The target was a ribonuclease H from the Patescibacteria group, possibly one domain of a longer protein. Enzymes of this family cleave the RNA strand of RNA-DNA hybrids. The site combined helical surface, the edge of a strand and neighboring loops.

Target sequence: MPLYLGGDDSVQKSILLHYDVEIWTDGACINNGTPRARAAWAFVSGDTEMAGLVEGKQTNNVAEGLAIYHALVWAGEQGHKKIKLSTDSQISLFNLQKDPHKVKVNADIFHNIAAVIKKYGLVVQYIKVLGHSGDIGNDRVDKLANSTARG

Starting design, an 80-residue minibinder: ERVVFRLRARVLRTSDGNWVVAVVPVDDDDDDDDDRPWPIWVLSRKDAAGFRDNDEFDVEVELDEDSDSDEFLAALRARR

A model of the two together, with the target as the first chain:
């Protein structure tokens, strides 16, 4: 369902009115900021649920970025083009607005996201959700990411 | 590690009577062919109070690599 139907053409071109698929992404990191940190990424879309452990640096923000990366790879492999993607990761959304070479932290993840978008010709509408706010999709993916991080 | 973001925000009223804030591109050295949709936040009625449709302003937020709080929304609230 479209979010904006106002008369300003620049807004209509810049807010995706129609999409092929809706995806929720989340990352989780148990003991974040400590040597025992264990992070996992996840995404859900309809009946599809996917998750994995983070390899390398164990932080919540790495997990959040990888969740977006894996979701977009999946979407491209499914043949989707116009994607509505919901996340509670503020820093990921800000980094996604930048040219990847201007990203200062976790830049490799954002380079890979940009490459996937280009490879499959994706158009992605990002929606920021508040964590634990009652959004059913976000609640699903949050539970998946956390259970995966816990093992 | 801490990262500073300078962002341009646009407050928009949706067709269902809700409000969103969108991050509008600030750096314009991108190609004119950039049709990427703007990321949006859905605002509560309280957070939207005092704004008009298409209000635009600059916001600066500082985050660290572990931050997942609502610093952008907090900056928006302070501006109202």
């Amino acid at each position: 369902m479209p979010l904006y139907l106002g008369g300003d053409d620049s807004v209509q071109k810049s807010i995706l009115l129609h999409y092929d698929v809706e995806i929720w992404t989340d990352g989780a990191c148990i003991n974040n900021g400590t040597p025992r940190a264990r992070a996992a990424w996840a995404f859900v879309s309809g009946d599809t649920e996917m998750a994995g452990l983070v390899e390398g640096k164990q932080t919540n923000n790495v997990a959040e970025g990888l969740a977006i990366y894996h979701a977009l790879v999946w979407a491209g492999e499914q043949g989707h083009k116009k994607i509505k993607l919901s996340t509670d990761s503020q820093i990921s959304l800000f980094n996604l607005q930048k040219d990847p070479h201007k990203v200062k932290v976790n830049a490799d993840i954002f380079h890979n996201i940009a490459a996937v978008i280009k490879k499959y010709g994706l158009v992605v509408q990002y929606i920021k959700v508040l964590g634990h706010s009652g959004d059913i999709g976000n609640d699903r993916v949050d539970k998946l990411a956390n259970s995966t991080a816990r093992g | 590690e801490r990262v500073v973001f300078r962002l341009r925000a646009r407050v928009l009223r949706t067709s269902d009577g809700n409000w969103v804030v969108a991050v509008v591109p600030v750096d314009d050295d991108d190609d004119d062919d950039d049709d990427r949709p703007w990321p949006i936040w859905v605002l509560s009625r309280k957070d939207a109070a005092g704004f008009r449709d298409n209000d635009e302003f600059d916001v600066e937020v500082e985050l660290d690599e572990d931050s997942d709080s609502d610093e952008f929304l907090a900056a928006l609230r302070a501006r109202r």

All structures and effects on binding described here were computed, not measured. Each variant carried mutations in the binder and was compared with its parent, the best design up to that point.

Val24Gln with Leu63Val was favored by the calculation. The shorter Val63 kept target Ile91 but no longer reached target Phe94, and Gln24 had no steady contact. The binder shifted, bringing its Pro25 against target Phe94 and Gln97, which may have compensated. This variant became the parent.

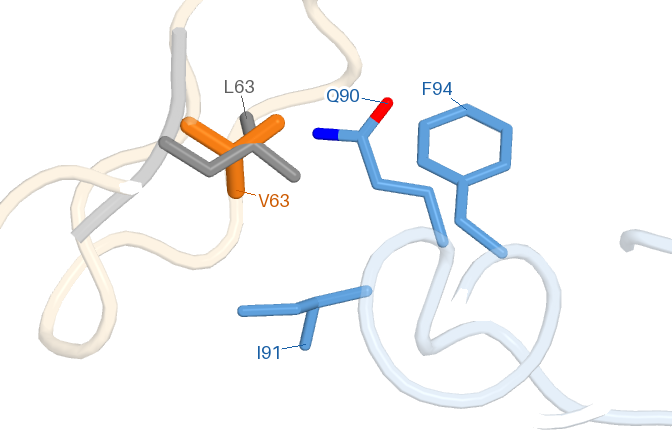
Leu63Val near target Gln90, Ile91 and Phe94, with the old side chain gray, the new one orange and target residues blue. Dashes in these pictures mark polar contacts in a single prediction; the text counts only contacts that most of the models share.

Glu1Asp, Glu65Ile and Glu71Met together were strongly disfavored. No reliable binding mode was predicted. In the parent, Glu65 had hydrogen-bonded through its backbone to target Asn61, and Glu71 to target Gln90. Hydrophobic side chains may have suited this polar patch poorly.

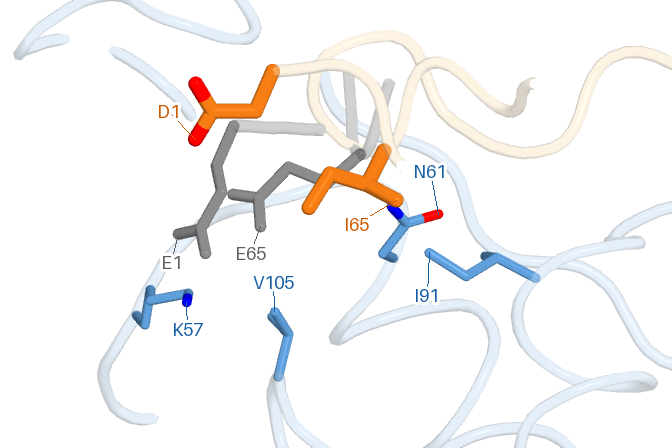
Glu65Ile and Glu1Asp, overlaid on the parent's pose, with target Lys57, Asn61, Ile91 and Val105.

The calculation strongly disfavored Leu7Tyr with Ala22Val, and could not place the binder with confidence. Leu7 had rested against target Phe94, while Ala22 only grazed target Leu5. Both replacements were larger, so crowding was a possible cause.

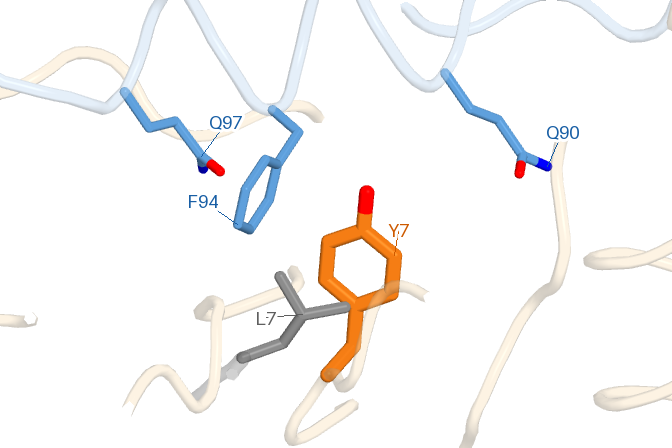
Leu7Tyr near target Gln90, Phe94 and Gln97.

Ser15Ala with Pro39Ser was strongly favored. Pro39 had lain against target Leu93 and Gln97, whereas Ser39, able to donate hydrogen bonds, formed one with Gln97 and contacted target Tyr126. In the shifted pose, Ala15 met target Pro2 and made a backbone hydrogen bond to it, and binder Leu12 and Thr14 also engaged the target's N-terminus. Either mutation could have driven the gain, and both were carried forward.

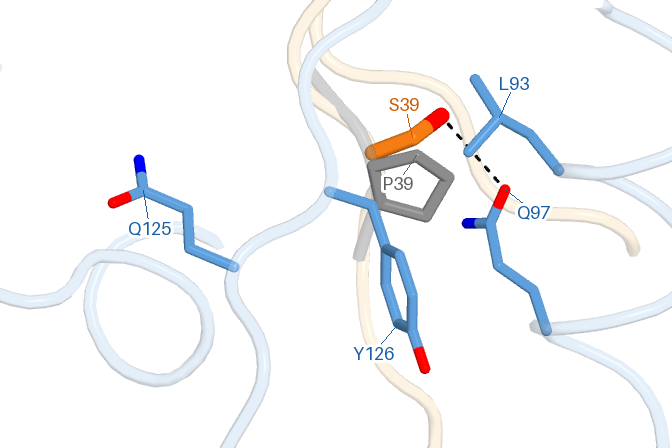
Pro39Ser with target Leu93, Gln97, Gln125 and Tyr126.

Ala22Ile combined with Asn54Gly was disfavored. Ala22 had sat against target Val11, but Ile22 only brushed target Leu5, and several contacts with the target's N-terminus disappeared. Position 54 had no steady contact in either form. The bulkier isoleucine may have displaced the N-terminal segment.

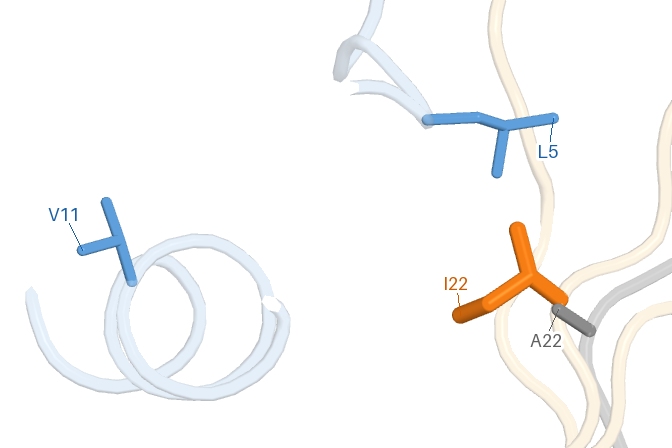
Ala22Ile near target Leu5 and Val11.

A variant carrying Gln24Tyr, Pro37Leu and Val61Thr was strongly disfavored. Pro37 had contacted target Gln97 and Tyr126, with a backbone hydrogen bond to the former. Leu37 kept none of this, and the binder moved, losing contacts with target Pro2, Leu3 and Leu5. Positions 24 and 61 remained marginal, making the proline's loss the likeliest explanation.

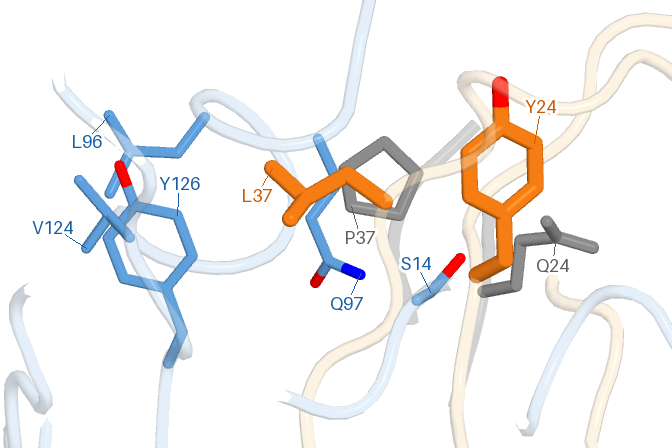
Pro37Leu and Gln24Tyr with target Ser14, Leu96, Gln97, Val124 and Tyr126.

Val61Tyr with Ser69Thr was also strongly disfavored. Tyr61 gained a hydrogen bond to target Gln90, but position 69 traded its backbone bond to Gln90 for contact with target Leu130. Binder Trp41 lost target Phe94. The large tyrosine may have disturbed its neighbors, so the added bond brought no net benefit.

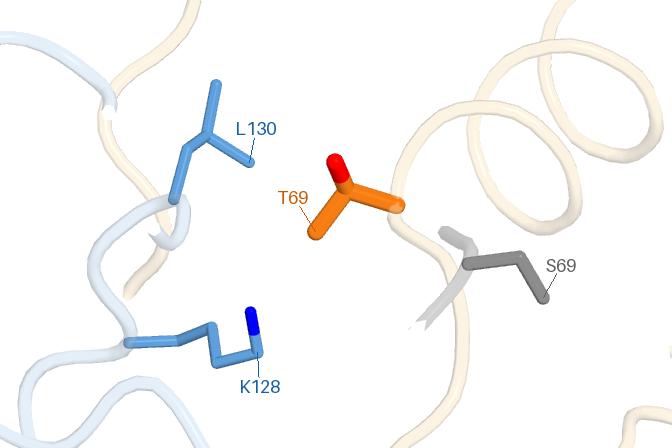
Ser69Thr near target Lys128 and Leu130, with the parent overlaid on the new pose.

The calculation disfavored Val63Gly with Asp66Glu. Glycine left no side chain to meet target Ile91. Glu66 retained the charge of Asp66 but lost both its salt bridge to target Lys57 and its backbone hydrogen bond to target Asn32, suggesting that length mattered as well as charge.

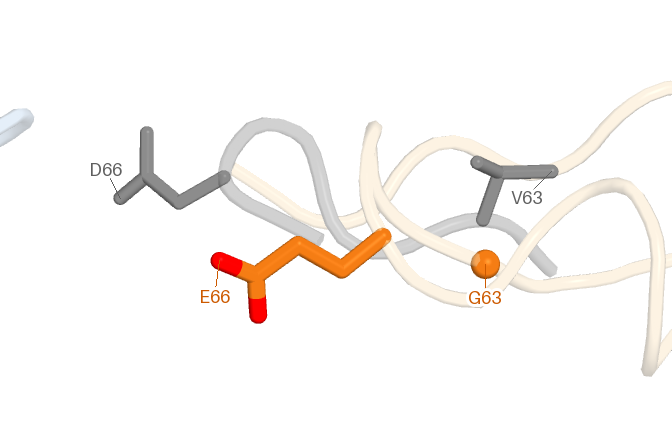
Asp66Glu and Val63Gly, with the parent overlaid on the new pose and no target residue near enough to draw.

Arg13Tyr, Asp27Glu and Pro37Tyr were strongly disfavored as a set, and yielded no trustworthy pose. In the parent, Asp27 had formed a salt bridge with target Lys102, while Arg13 was peripheral. Replacing Pro37 again removed a rigid residue that may have shaped the loop beside target Gln97 and Tyr126.

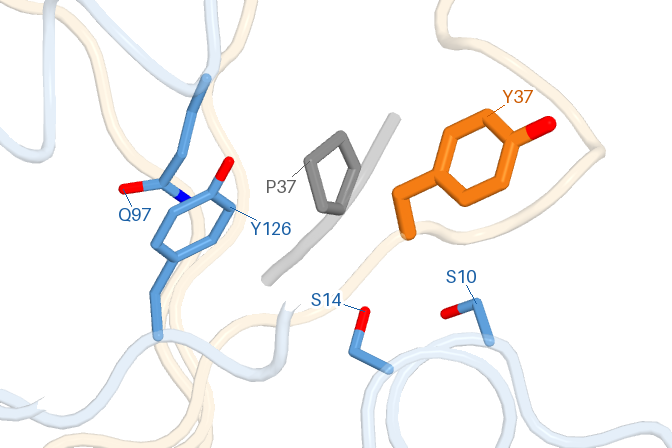
Pro37Tyr, overlaid on the parent's pose, with target Ser10, Ser14, Gln97 and Tyr126.

Ile40Leu, Ser67Gly and Glu71Leu together were disfavored. Leu40 preserved the backbone pairing with target Tyr126 and Lys128 and added contact with target Ile15. However, Gly67 lost the backbone hydrogen bond to target Asn61, and Leu71 lost the bonds to target Gln90. These polar losses probably accounted for the decline.

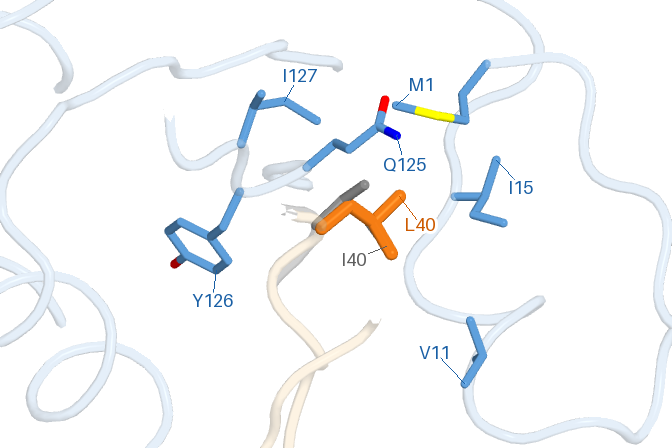
Ile40Leu with target Met1, Val11, Ile15, Gln125, Tyr126 and Ile127.

For Leu12Tyr with Pro37His, the calculation was strongly unfavorable and settled on no dependable pose. Leu12 had nestled against target Leu3 and Leu5, an aliphatic patch that tyrosine may have overfilled. The simultaneous loss of Pro37 prevented blaming either mutation alone.

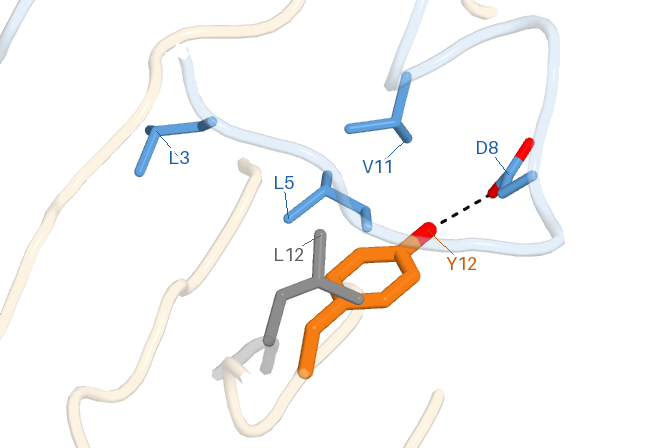
Leu12Tyr near target Leu3, Leu5, Asp8 and Val11.

Phe5Val with Arg10His was strongly disfavored. The Phe5 ring had spanned target Ile91, Phe94 and Lys98, while the smaller valine reached only Phe94. His10 contacted target Asp8 and Val11 but lacked the salt bridge that the longer, fully charged arginine had made with target Asp9. The binder also shifted, and its Ala15 left target Pro2.

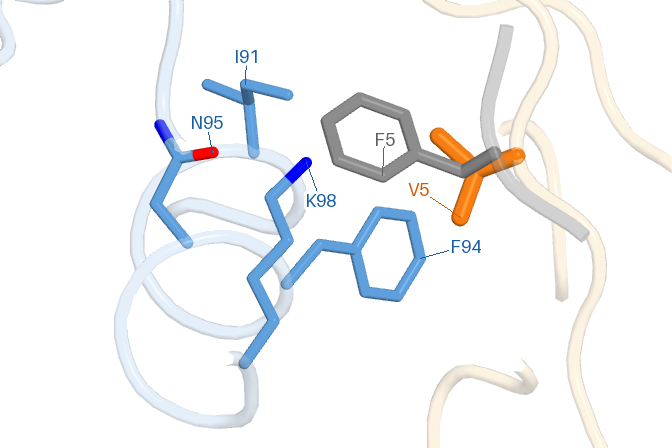
Phe5Val with target Ile91, Phe94, Asn95 and Lys98.

The calculation disfavored the combination of Leu7Ile, Gln24Arg and Glu65Lys. Ile7 still met target Phe94, and position 24 stayed marginal. Lys65 lost the backbone hydrogen bond to target Asn61 and the contact with target Val105. Added positive charge may have been unwelcome on this lysine-rich face.

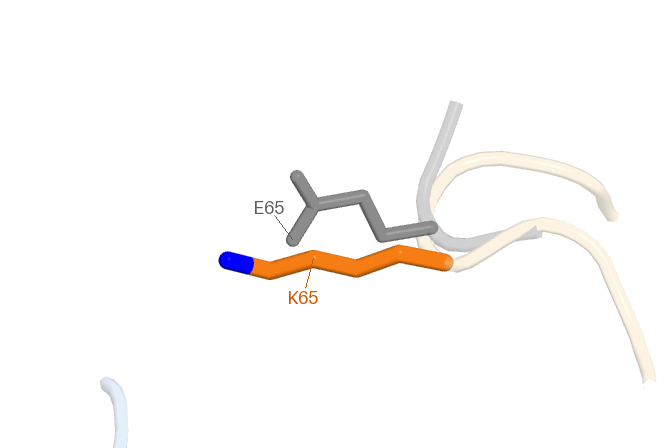
Glu65Lys, with the parent overlaid on the new pose and no target residue near enough to draw.

Pro25Phe with Ser69Met was strongly disfavored, leaving the binder's placement uncertain. The compact Pro25 had fitted against target Phe94, Gln97 and Lys98, and the Ser69 backbone had bonded to target Gln90. Either position may have lacked room for a large side chain.

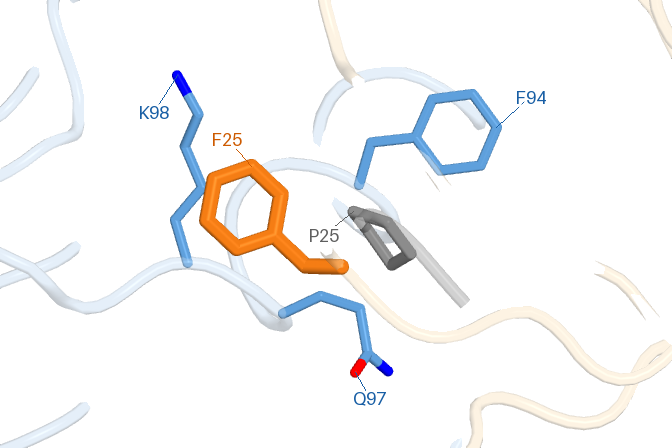
Pro25Phe, overlaid on the parent's pose, with target Phe94, Gln97 and Lys98.

Trp38Phe with Trp41Glu was strongly disfavored by the calculation. Trp38 had hydrogen-bonded to target Ser10 and Ser14 and lain against target Val11. Phe38, which has no ring NH to donate, moved to target Leu3 and Tyr4 as the pose changed. Glu41 kept target Lys128 but lost target Gln90 and Phe94, which the broad indole had covered.

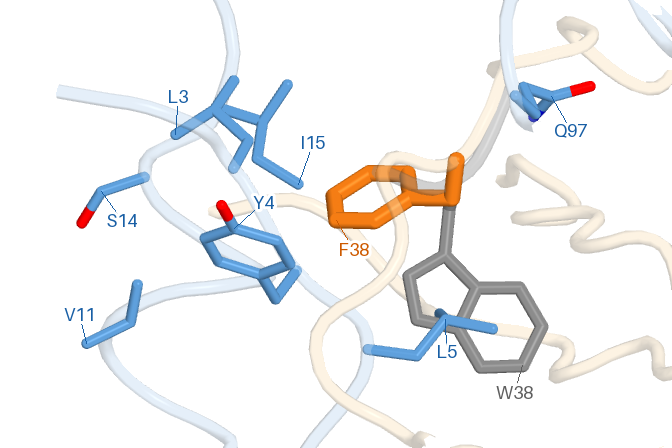
Trp38Phe with target Leu3, Tyr4, Leu5, Val11, Ser14, Ile15 and Gln97.

Val42Pro, Ser69Thr and Glu71Thr together were favored. Both threonines preserved the hydrogen bonds to target Gln90, although Pro42 gave up a backbone bond to target Lys128. Elsewhere, binder Ser39 gained target Leu93, Ile40 gained target Ile15, and the Asp64 backbone bonded to target Asn61. Thr69 was thus tolerated here, which cast suspicion on Tyr61 in the earlier pairing. All three mutations were kept.

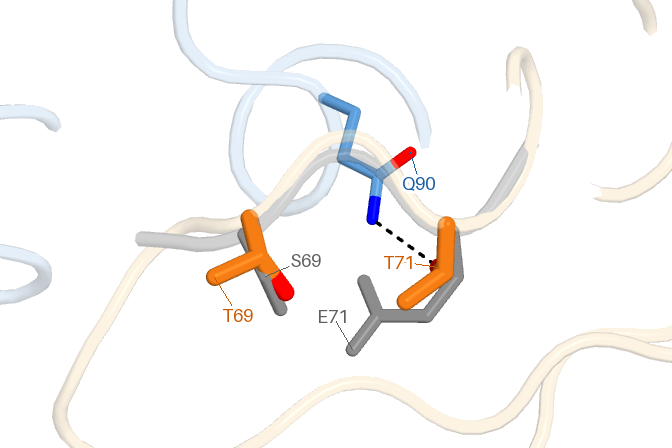
Glu71Thr and Ser69Thr beside target Gln90.

Trp38Phe with Asn54Gly was strongly disfavored. Phe38 again lost the hydrogen bonds to target Ser10 and Ser14 and moved toward target Leu3, Tyr4 and Leu5. The salt bridge from binder Arg10 to target Asp9 also broke. Since position 54 had no steady contact, the tryptophan's loss was the more plausible cause, though an effect of glycine on the fold remained possible.

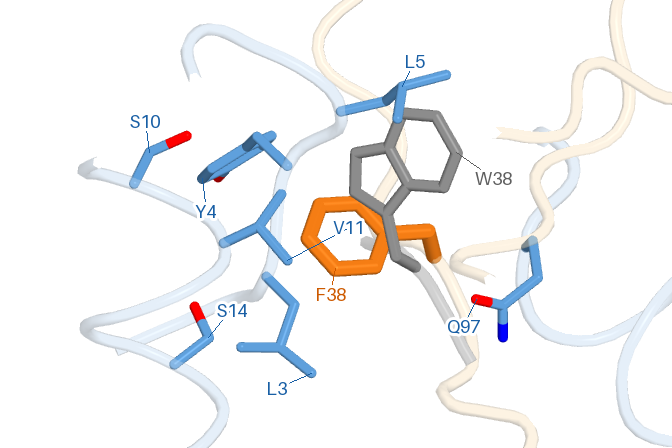
Trp38Phe with target Leu3, Tyr4, Leu5, Ser10, Val11, Ser14 and Gln97.

The best design carried Ser15Ala, Val24Gln, Pro39Ser, Val42Pro, Leu63Val, Ser69Thr and Glu71Thr. The calculation strongly favored it over the starting design and predicted its interface with confidence.

Final sequence: ERVVFRLRARVLRTADGNWVVAVQPVDDDDDDDDDRPWSIWPLSRKDAAGFRDNDEFDVEVEVDEDSDTDTFLAALRARR

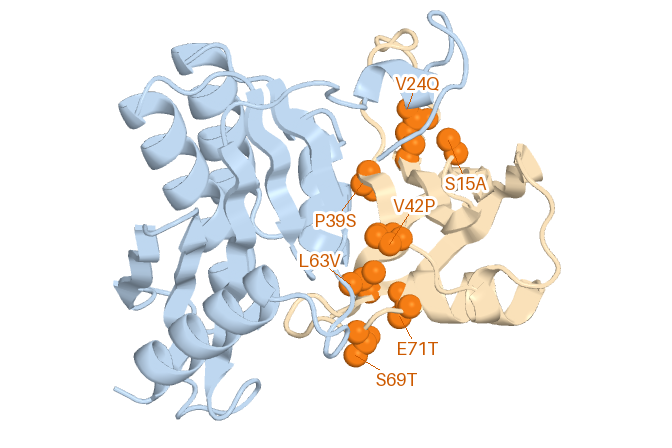
The final complex, with the target pale blue, the binder pale orange and side chains differing from the start as orange spheres.

Overall, the predictions favored a binder that covered target Ile91 and Phe94 with hydrophobic side chains: aromatic Phe5 and Trp41, aliphatic Leu7 and Val63, and compact Pro25. Binder Ile40 paired its backbone with target Tyr126 and Lys128. Just before it, the preferred residues were proline at 37, tryptophan at 38 for target Ser10 and Val11, and serine at 39 for target Gln97. Binder Leu12, Ala15 and Ala22 suited the target's N-terminal region.

Around this core, the predictions favored small polar residues at binder positions 67, 69 and 71, facing target Asn61 and Gln90. They also favored complementary charges, with binder Arg10 opposite target Asp9, and binder Asp27 and Asp66 opposite target Lys102 and Lys57. Disfavored variants replaced Pro37 or Trp38, shrank Phe5, removed the side chain at 63, added bulk at 7, 12, 22 or 25, or put large hydrophobic residues at 65, 69 or 71. Because every variant combined mutations, these preferences at single positions remained inferences.